Varying an antibody Fv against CcmK2

Our surface is a stretch of beta strands and adjoining loops, with hydrophobic and charged side chains side by side. It belongs to CcmK2, a carboxysome shell protein from Synechocystis.

The target sequence: SIAVGMIETRGFPAVVEAADSMVKAARVTLVGYEKIGSGRVTVIVRGDVSEVQASVSAGIEAANRVNGGEVLSTHIIARPHENLEYVLPIRYTEEVEQFRTY

The starting Fv: VH: EVQLVESGGGLVQPGRSLRLSCTASGFTSWYSIDSWVRQAPGKGLEWVAEIDNGIKGPHTEYAESVKGRFTISRDDSKSIVYLQMNSLRTEDTALYYCTRLSLLIDESEDYIILNIGVWGKGTTVTVSS VL: DIQMTQSPSSVSASVGDRVTITCRASQSVDDELNWYQQKPGKAPKLLIYAADKLQSGVPSRFSGSGSGTDFTLTISSLQPEDFASYFCQQKDSYPYTFGGGTKVEME

Structure prediction before any mutation:
Amino acid sequence: SIAVGMIETRGFPAVVEAADSMVKAARVTLVGYEKIGSGRVTVIVRGDVSEVQASVSAGIEAANRVNGGEVLSTHIIARPHENLEYVLPIRYTEEVEQFRTY
Amino acid sequence: EVQLVESGGGLVQPGRSLRLSCTASGFTSWYSIDSWVRQAPGKGLEWVAEIDNGIKGPHTEYAESVKGRFTISRDDSKSIVYLQMNSLRTEDTALYYCTRLSLLIDESEDYIILNIGVWGKGTTVTVSS
Amino acid sequence: DIQMTQSPSSVSASVGDRVTITCRASQSVDDELNWYQQKPGKAPKLLIYAADKLQSGVPSRFSGSGSGTDFTLTISSLQPEDFASYFCQQKDSYPYTFGGGTKVEME
């Protein structure tokens, strides 16, 4: 897996719905989320670049269908540096765990 | 290196206007939340206003004490965040800081993504007759 | 508004001491709490975000803990450059209120 995809939403419910759709729509791995404050949450996935592109597209649509949800930004890094994983603040918390689906 | 530099402070009379600027450099982020925080002489810190750069247009929020008088805005092409302060009052006297919170990509060290909170040195606004 | 109560207001300490500063919110702010360091004549500097996450470039002697209403900043072994004021800020709900600060000064 060499690409990284990110969707940032307002609120956890939208980001959880985005994450669910992202992993169902493409061969990507959910690696975590990052809060930057003010209720803004970013979900992060990894996979081949074409899978990440499809994943992010699906996640945007899913997040926007959530009542009160809003996609604030998205980003794709097609060829991240090999050490990127060691600097990303990747974690699962009890708030996110309750929204995980499989 | 990331940096925020405030300017535009000064001495003004009550009822007048002043425009603060915050110039950002060294940031390579796609999303940020920029805020103004002030510190009156001998007092604690007070959050004033905030703006982001959401893809559906910027979202803004204001402290109740400044709502209707202050307007925060941004010009991403110039990497500047503004605070337009109208109808200034003596209680607006403070050192005004600009802050930024974002994911940072350091292109000189390859693409590294960091969660960062940066403050400028502040610009002083004095409102007195 | 969420009130943030910091204690103590000041502490006298020596190099090498363990220093603990607390911050209490008037209602739950989950983990949306930041810690800042401010030296005289300088801007605040972010130390800890999301209650327990260390900002890049901040020495590992700084740590944060807590969730909900009670939060702690700990300096495990005070260094000469750590004499400063420290502030908490909640970022759960507008307006994003700050604690009153704690001054750490040389004994």

Every structure and binding effect here is computed, with nothing measured. Numbering runs sequentially along each chain. I label binder residues heavy-chain or light-chain; the partners they touch are the target's.

We begin with heavy-chain isoleucine 33 to leucine and histidine 59 to asparagine, in an Fv that cannot be placed reliably on the target. The way I see it, the pair is a non-event for predicted binding. Placement stays uncertain, and the start remains the parent sequence, on which we build.

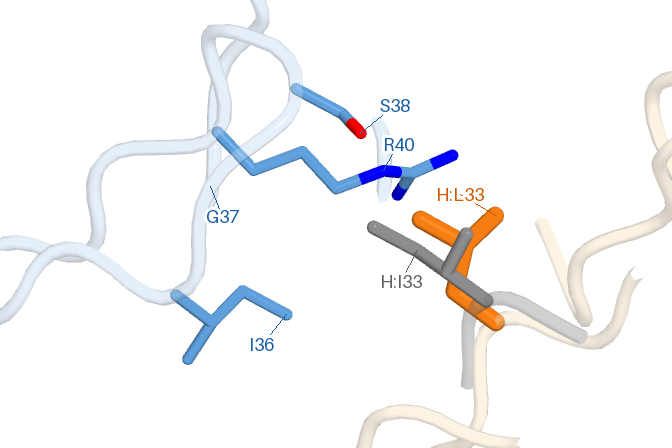
Heavy-chain isoleucine 33 (gray, old) to leucine (orange, new), with target Ile36 and Arg40 (blue). Here and below, any dashes link polar atoms that lie close in one sampled model; some don't hold up in repeat predictions, and the text doesn't count them.

Next come heavy-chain tyrosine 111 to phenylalanine and light-chain lysine 91 to tyrosine, neither with trustworthy contacts beforehand. The predicted consequence: strengthened binding, and both carry forward. Light-chain Tyr91 rests against Ile36 and Gly37 and forms a backbone hydrogen bond with Ser38, while heavy-chain Phe111 finds no stable partner. I suspect the new tyrosine anchors that loop, though neither swap is isolated.

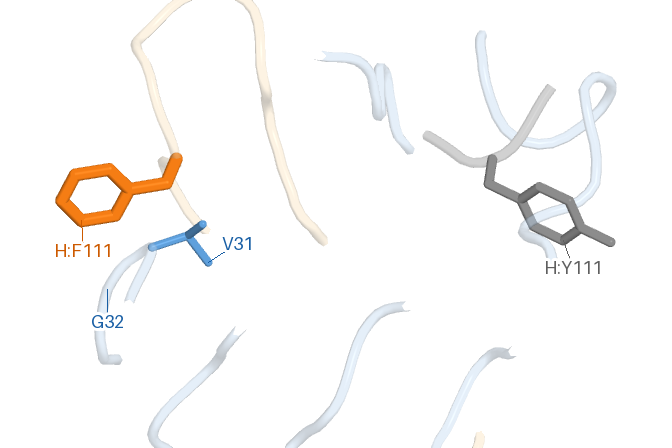
Heavy-chain tyrosine 111 to phenylalanine, with target Val31 and Gly32.

Now take heavy-chain isoleucine 55 to threonine and isoleucine 105 to tyrosine. The former isoleucine touches Leu72 through Thr74, the latter Val4, Met6 and Leu88. Introduced together, the swaps conserve predicted affinity, and we keep neither. The pose shifts, with threonine hydrogen-bonding to the target backbone and tyrosine to Arg46, perhaps merely offsetting lost packing.

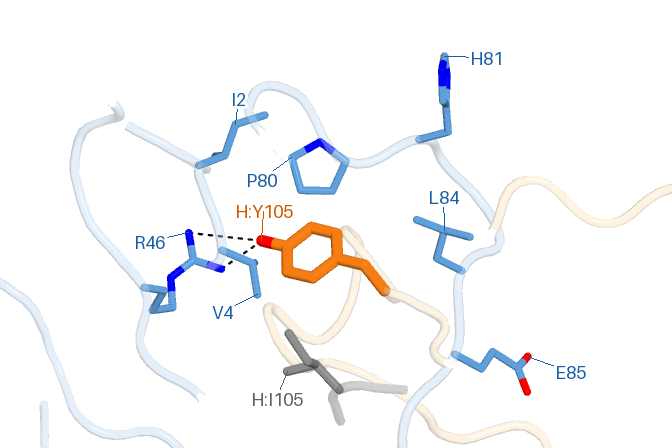
Heavy-chain isoleucine 105 to tyrosine, with target Val4, Arg46, Pro80 and Leu84.

Look at heavy-chain leucine 104 to serine and isoleucine 105 to leucine, where both originals touch Leu88. The predicted call: probably reduced binding, so the parent sequence stands. The Fv has no dependable placement, leaving no contacts to interpret.

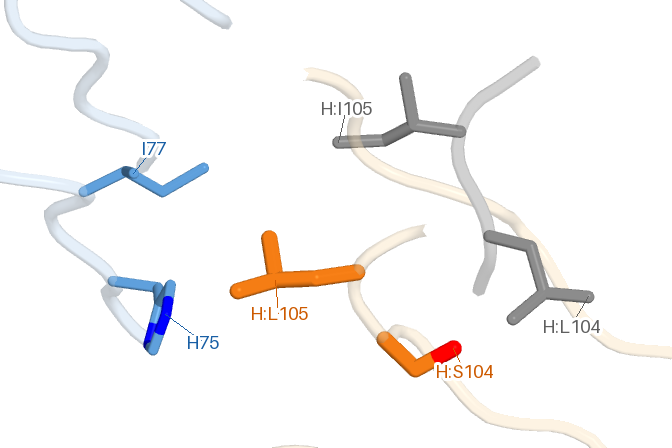
Heavy-chain leucine 104 to serine and isoleucine 105 to leucine, with target His75 and Ile77.

This round pairs heavy-chain isoleucine 33 to valine with asparagine 115 to arginine. The isoleucine leans on Ile36 and Arg40; the asparagine has no lasting contact. When it comes to this pair, modelled binding gets better, and both stay. In a shifted pose, valine only grazes those partners, while arginine makes a salt bridge with Glu34 and a hydrogen bond to the Lys35 backbone. Charge pairing plausibly outweighs the lighter packing.

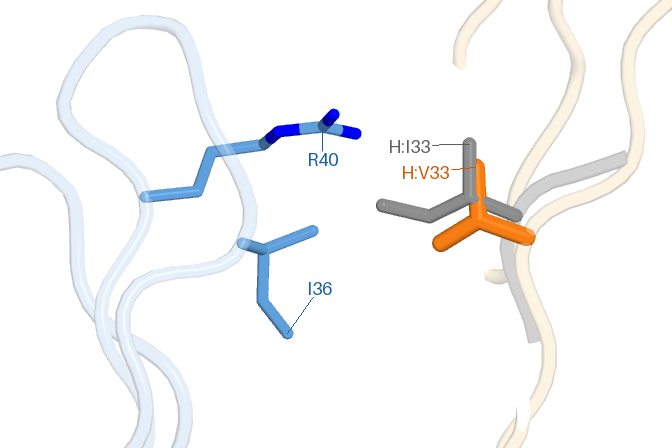
Heavy-chain isoleucine 33 to valine, with target Ile36 and Arg40.

Consider heavy-chain tryptophan 30 to phenylalanine with light-chain glutamate 32 to aspartate. The tryptophan touches Ile77 and hydrogen-bonds through its backbone to His75; the glutamate lies against Lys35. With these swaps, the modelled association seems to deteriorate, so both go. Aspartate pairs with Lys35 and phenylalanine keeps Ile77, but the pose moves. Losing the His75 bond and heavy-chain Glu50's salt bridge to Arg40 may be the cost.

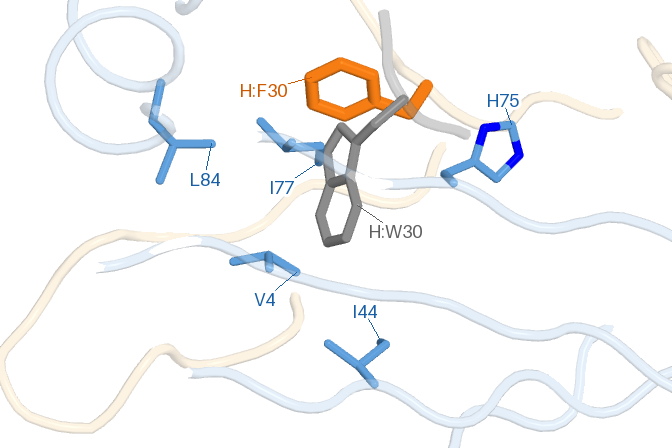
Heavy-chain tryptophan 30 to phenylalanine, with target Ile44, His75 and Ile77.

We turn to heavy-chain glutamate 107 to tyrosine and light-chain tyrosine 96 to lysine. The glutamate skims Pro80, His81 and Arg91; the light-chain tyrosine covers Gly37 and hydrogen-bonds to Ser38. As I read the prediction, this is a non-event, and neither is retained. The new ring meets Val4, Pro80 and Asn83, but lysine hardly reaches Ser38, so gain and loss may cancel.

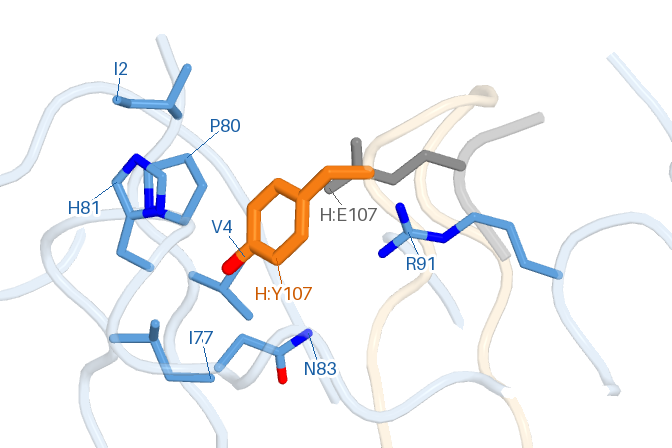
Heavy-chain glutamate 107 to tyrosine, with target Val4, Pro80 and Asn83.

Here are heavy-chain aspartate 52 to serine and leucine 104 to serine. The aspartate forms a salt bridge with Arg40, and the leucine now touches Val87 and Ile90. The computed consequence: strengthened binding, and both join the parent sequence. The pose adjusts, with heavy-chain Ser52 hydrogen-bonding to Arg40 and the other serine unengaged. Perhaps Arg40, already paired with heavy-chain Glu50, prefers a neutral second partner, but the swaps share the credit.

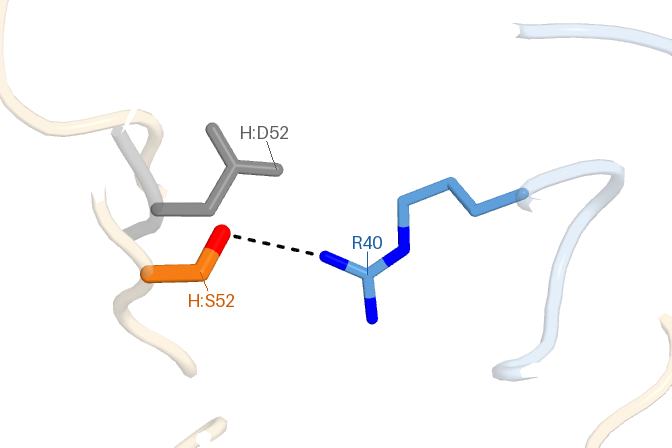
Heavy-chain aspartate 52 to serine, with target Arg40.

Light-chain glutamate 32 to aspartate returns alone, again starting against Lys35. Introduced into the binder, it conserves expected affinity and is set aside. Aspartate makes a salt bridge with Lys35, suggesting either acid suits this spot.

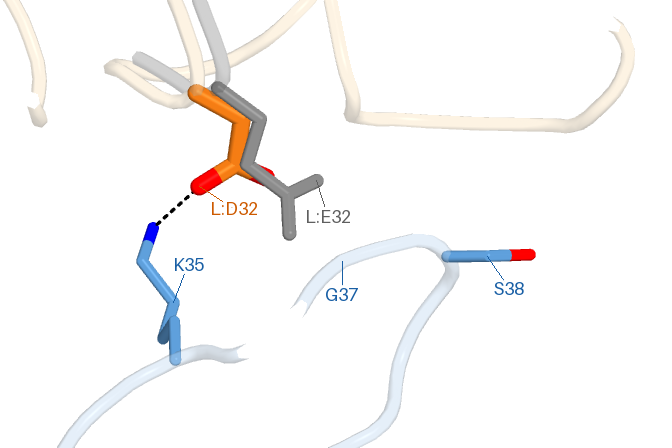
Light-chain glutamate 32 to aspartate, with target Lys35.

Look now at heavy-chain arginine 115 to valine and light-chain tyrosine 91 to phenylalanine. The arginine pairs with Glu34; the tyrosine contacts Ile36 and Ser38. The predicted call: greatly reduced binding, and we keep neither. Phenylalanine preserves the tyrosine's contacts, whereas valine settles on Ile36 in an altered pose. The missing salt bridge is my main suspect, though the swaps are not separated.

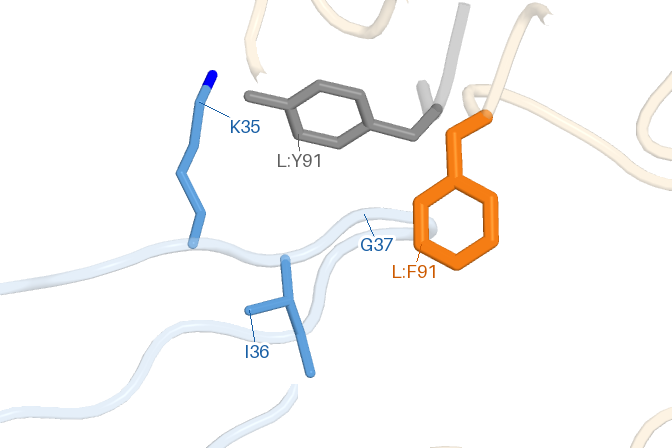
Light-chain tyrosine 91 to phenylalanine, with target Lys35, Ile36 and Gly37.

Next are heavy-chain tryptophan 30 to phenylalanine and serine 32 to proline. The tryptophan sits on Met6, Ile44 and Ile77; the serine has no regular partner. For this pair, predicted binding gets far worse, and both are dropped. Phenylalanine trades Ile44 for Val87, proline makes no stable contact, and heavy-chain Tyr31 loses Met6 and Glu8 as the pose moves. Proline's rigid backbone may distort the loop.

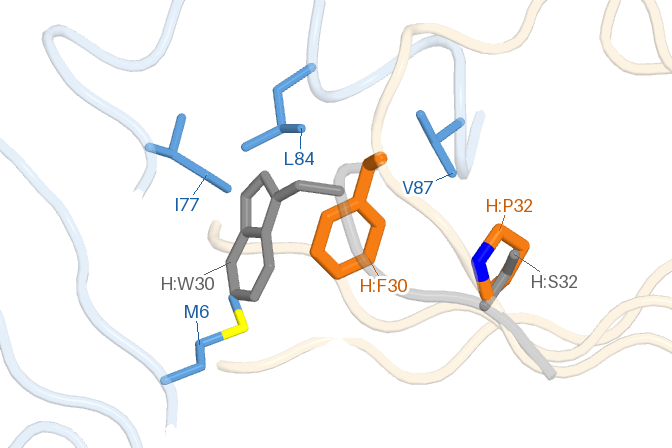
Heavy-chain tryptophan 30 to phenylalanine and serine 32 to proline, with target Met6, Ile77 and Val87.

From the same contacts, try heavy-chain tryptophan 30 to phenylalanine with serine 32 to arginine. The modelled association seems to hold, and the parent sequence stays. Phenylalanine keeps the tryptophan's partners, and arginine forms a salt bridge with Glu85. So the smaller ring can apparently serve, which points toward proline as the previous round's problem.

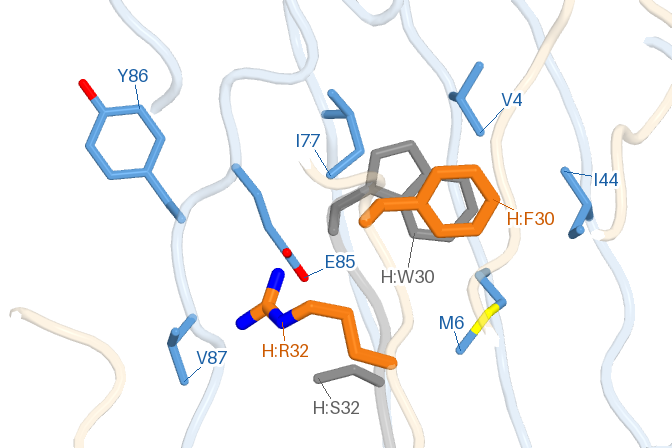
Heavy-chain tryptophan 30 to phenylalanine and serine 32 to arginine, with target Met6, Ile44, Ile77 and Glu85.

Now comes heavy-chain glycine 54 to threonine, where glycine just brushes Leu72 and Ser73. The way I see it, this is a predicted gain for binding, and it carries forward. Threonine rests on Leu72, probably filling space that glycine, lacking a side chain, leaves empty.

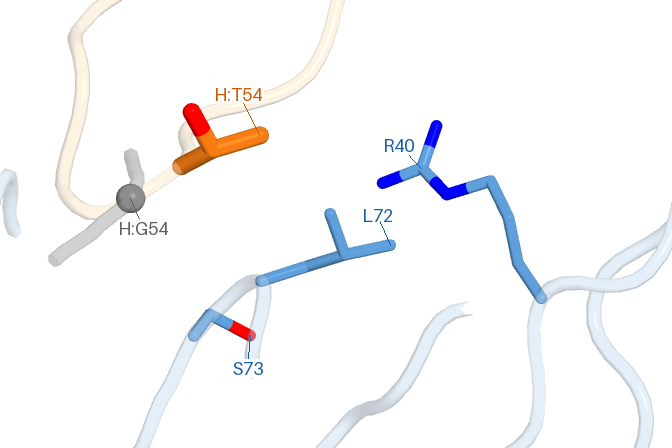
Heavy-chain glycine 54 to threonine, with target Leu72 and Ser73.

Another round combines heavy-chain tryptophan 30 to phenylalanine with isoleucine 112 to lysine. The tryptophan covers Met6, Ile44, His75 and Ile77; the isoleucine grazes Val31. The expected consequence: preserved binding, with neither adopted. Phenylalanine holds that patch and adds Phe99 and Thr101, while lysine stays marginal at Val31, presumably too peripheral to matter.

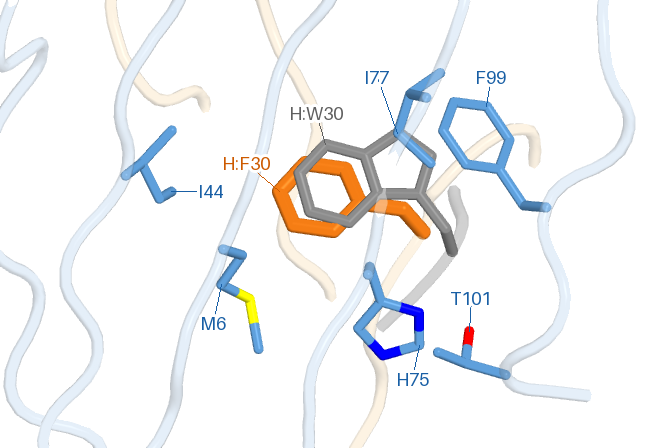
Heavy-chain tryptophan 30 to phenylalanine, with target Met6, His75, Ile77 and Phe99.

Take heavy-chain serine 29 to histidine, at a position without consistent contacts. Once introduced, it leaves computed affinity about the same and is not kept. Histidine only skims Asn83 and Arg100, likely too lightly to count.

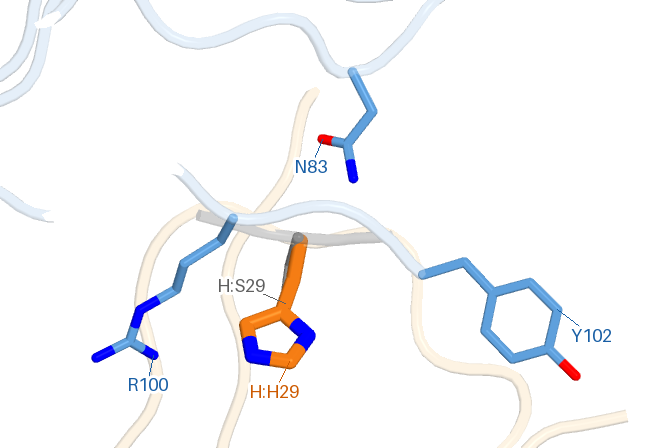
Heavy-chain serine 29 to histidine, with target Asn83 and Arg100.

Look at heavy-chain serine 29 to leucine and phenylalanine 111 to tyrosine. The serine is unengaged, and the phenylalanine now lies against Arg46. The predicted call: no real change in binding, so neither stays. Leucine brushes Glu85 and tyrosine adds Ile2 and Tyr102, but packing elsewhere on Glu34, Ile36 and Ile44 is lost, possibly evening things out.

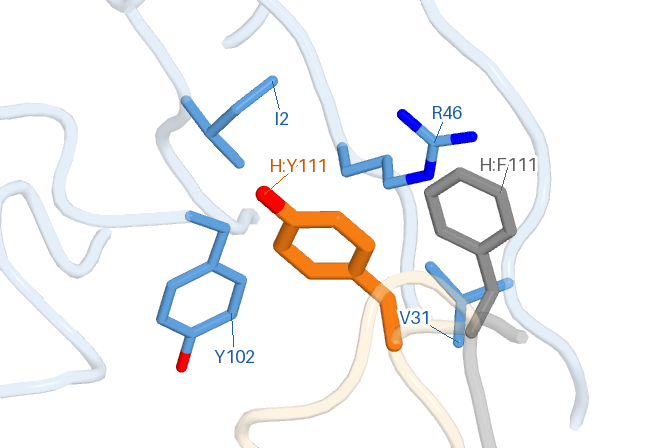
Heavy-chain phenylalanine 111 to tyrosine, with target Ile2, Arg46 and Tyr102.

The best design overall carries heavy-chain Val33, Ser52, Thr54, Ser104, Phe111 and Arg115, plus light-chain Tyr91. It has a confidently modelled interface and is predicted to bind far better than the start.

Its sequence: VH: EVQLVESGGGLVQPGRSLRLSCTASGFTSWYSVDSWVRQAPGKGLEWVAEISNTIKGPHTEYAESVKGRFTISRDDSKSIVYLQMNSLRTEDTALYYCTRLSLSIDESEDFIILRIGVWGKGTTVTVSS VL: DIQMTQSPSSVSASVGDRVTITCRASQSVDDELNWYQQKPGKAPKLLIYAADKLQSGVPSRFSGSGSGTDFTLTISSLQPEDFASYFCQQYDSYPYTFGGGTKVEME

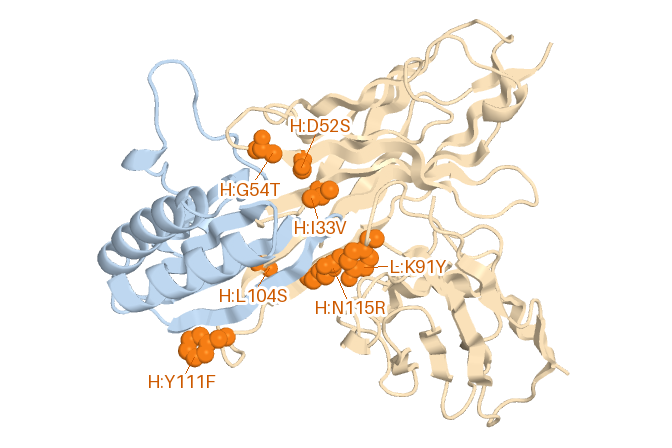
The whole complex, with target pale blue, binder pale orange and side chains that differ from the start as orange spheres.

So what does CcmK2 want? Along its stretch from Glu34 to Ser38, the predictions favor heavy-chain Arg115 opposite Glu34, light-chain acids beside Lys35, and light-chain Tyr91 and Tyr96 against Ile36 through Ser38. At Arg40 they favor an acid plus a small neutral hydrogen-bonding partner, heavy-chain Glu50 and Ser52.

On the hydrophobic strands, they favor aromatics at heavy-chain 30 and 31 over Met6, Ile44 and Ile77, with the tyrosine hydrogen-bonding to Glu8 and heavy-chain Ile105 and Ile113 alongside. Heavy-chain Thr54 against Leu72 is the one predicted gain traced to a single swap. The predictions argue against proline at heavy-chain 32 and against giving up the Glu34 salt bridge, though both warnings rest on paired swaps, and they offer little reward for glancing contacts at the rim.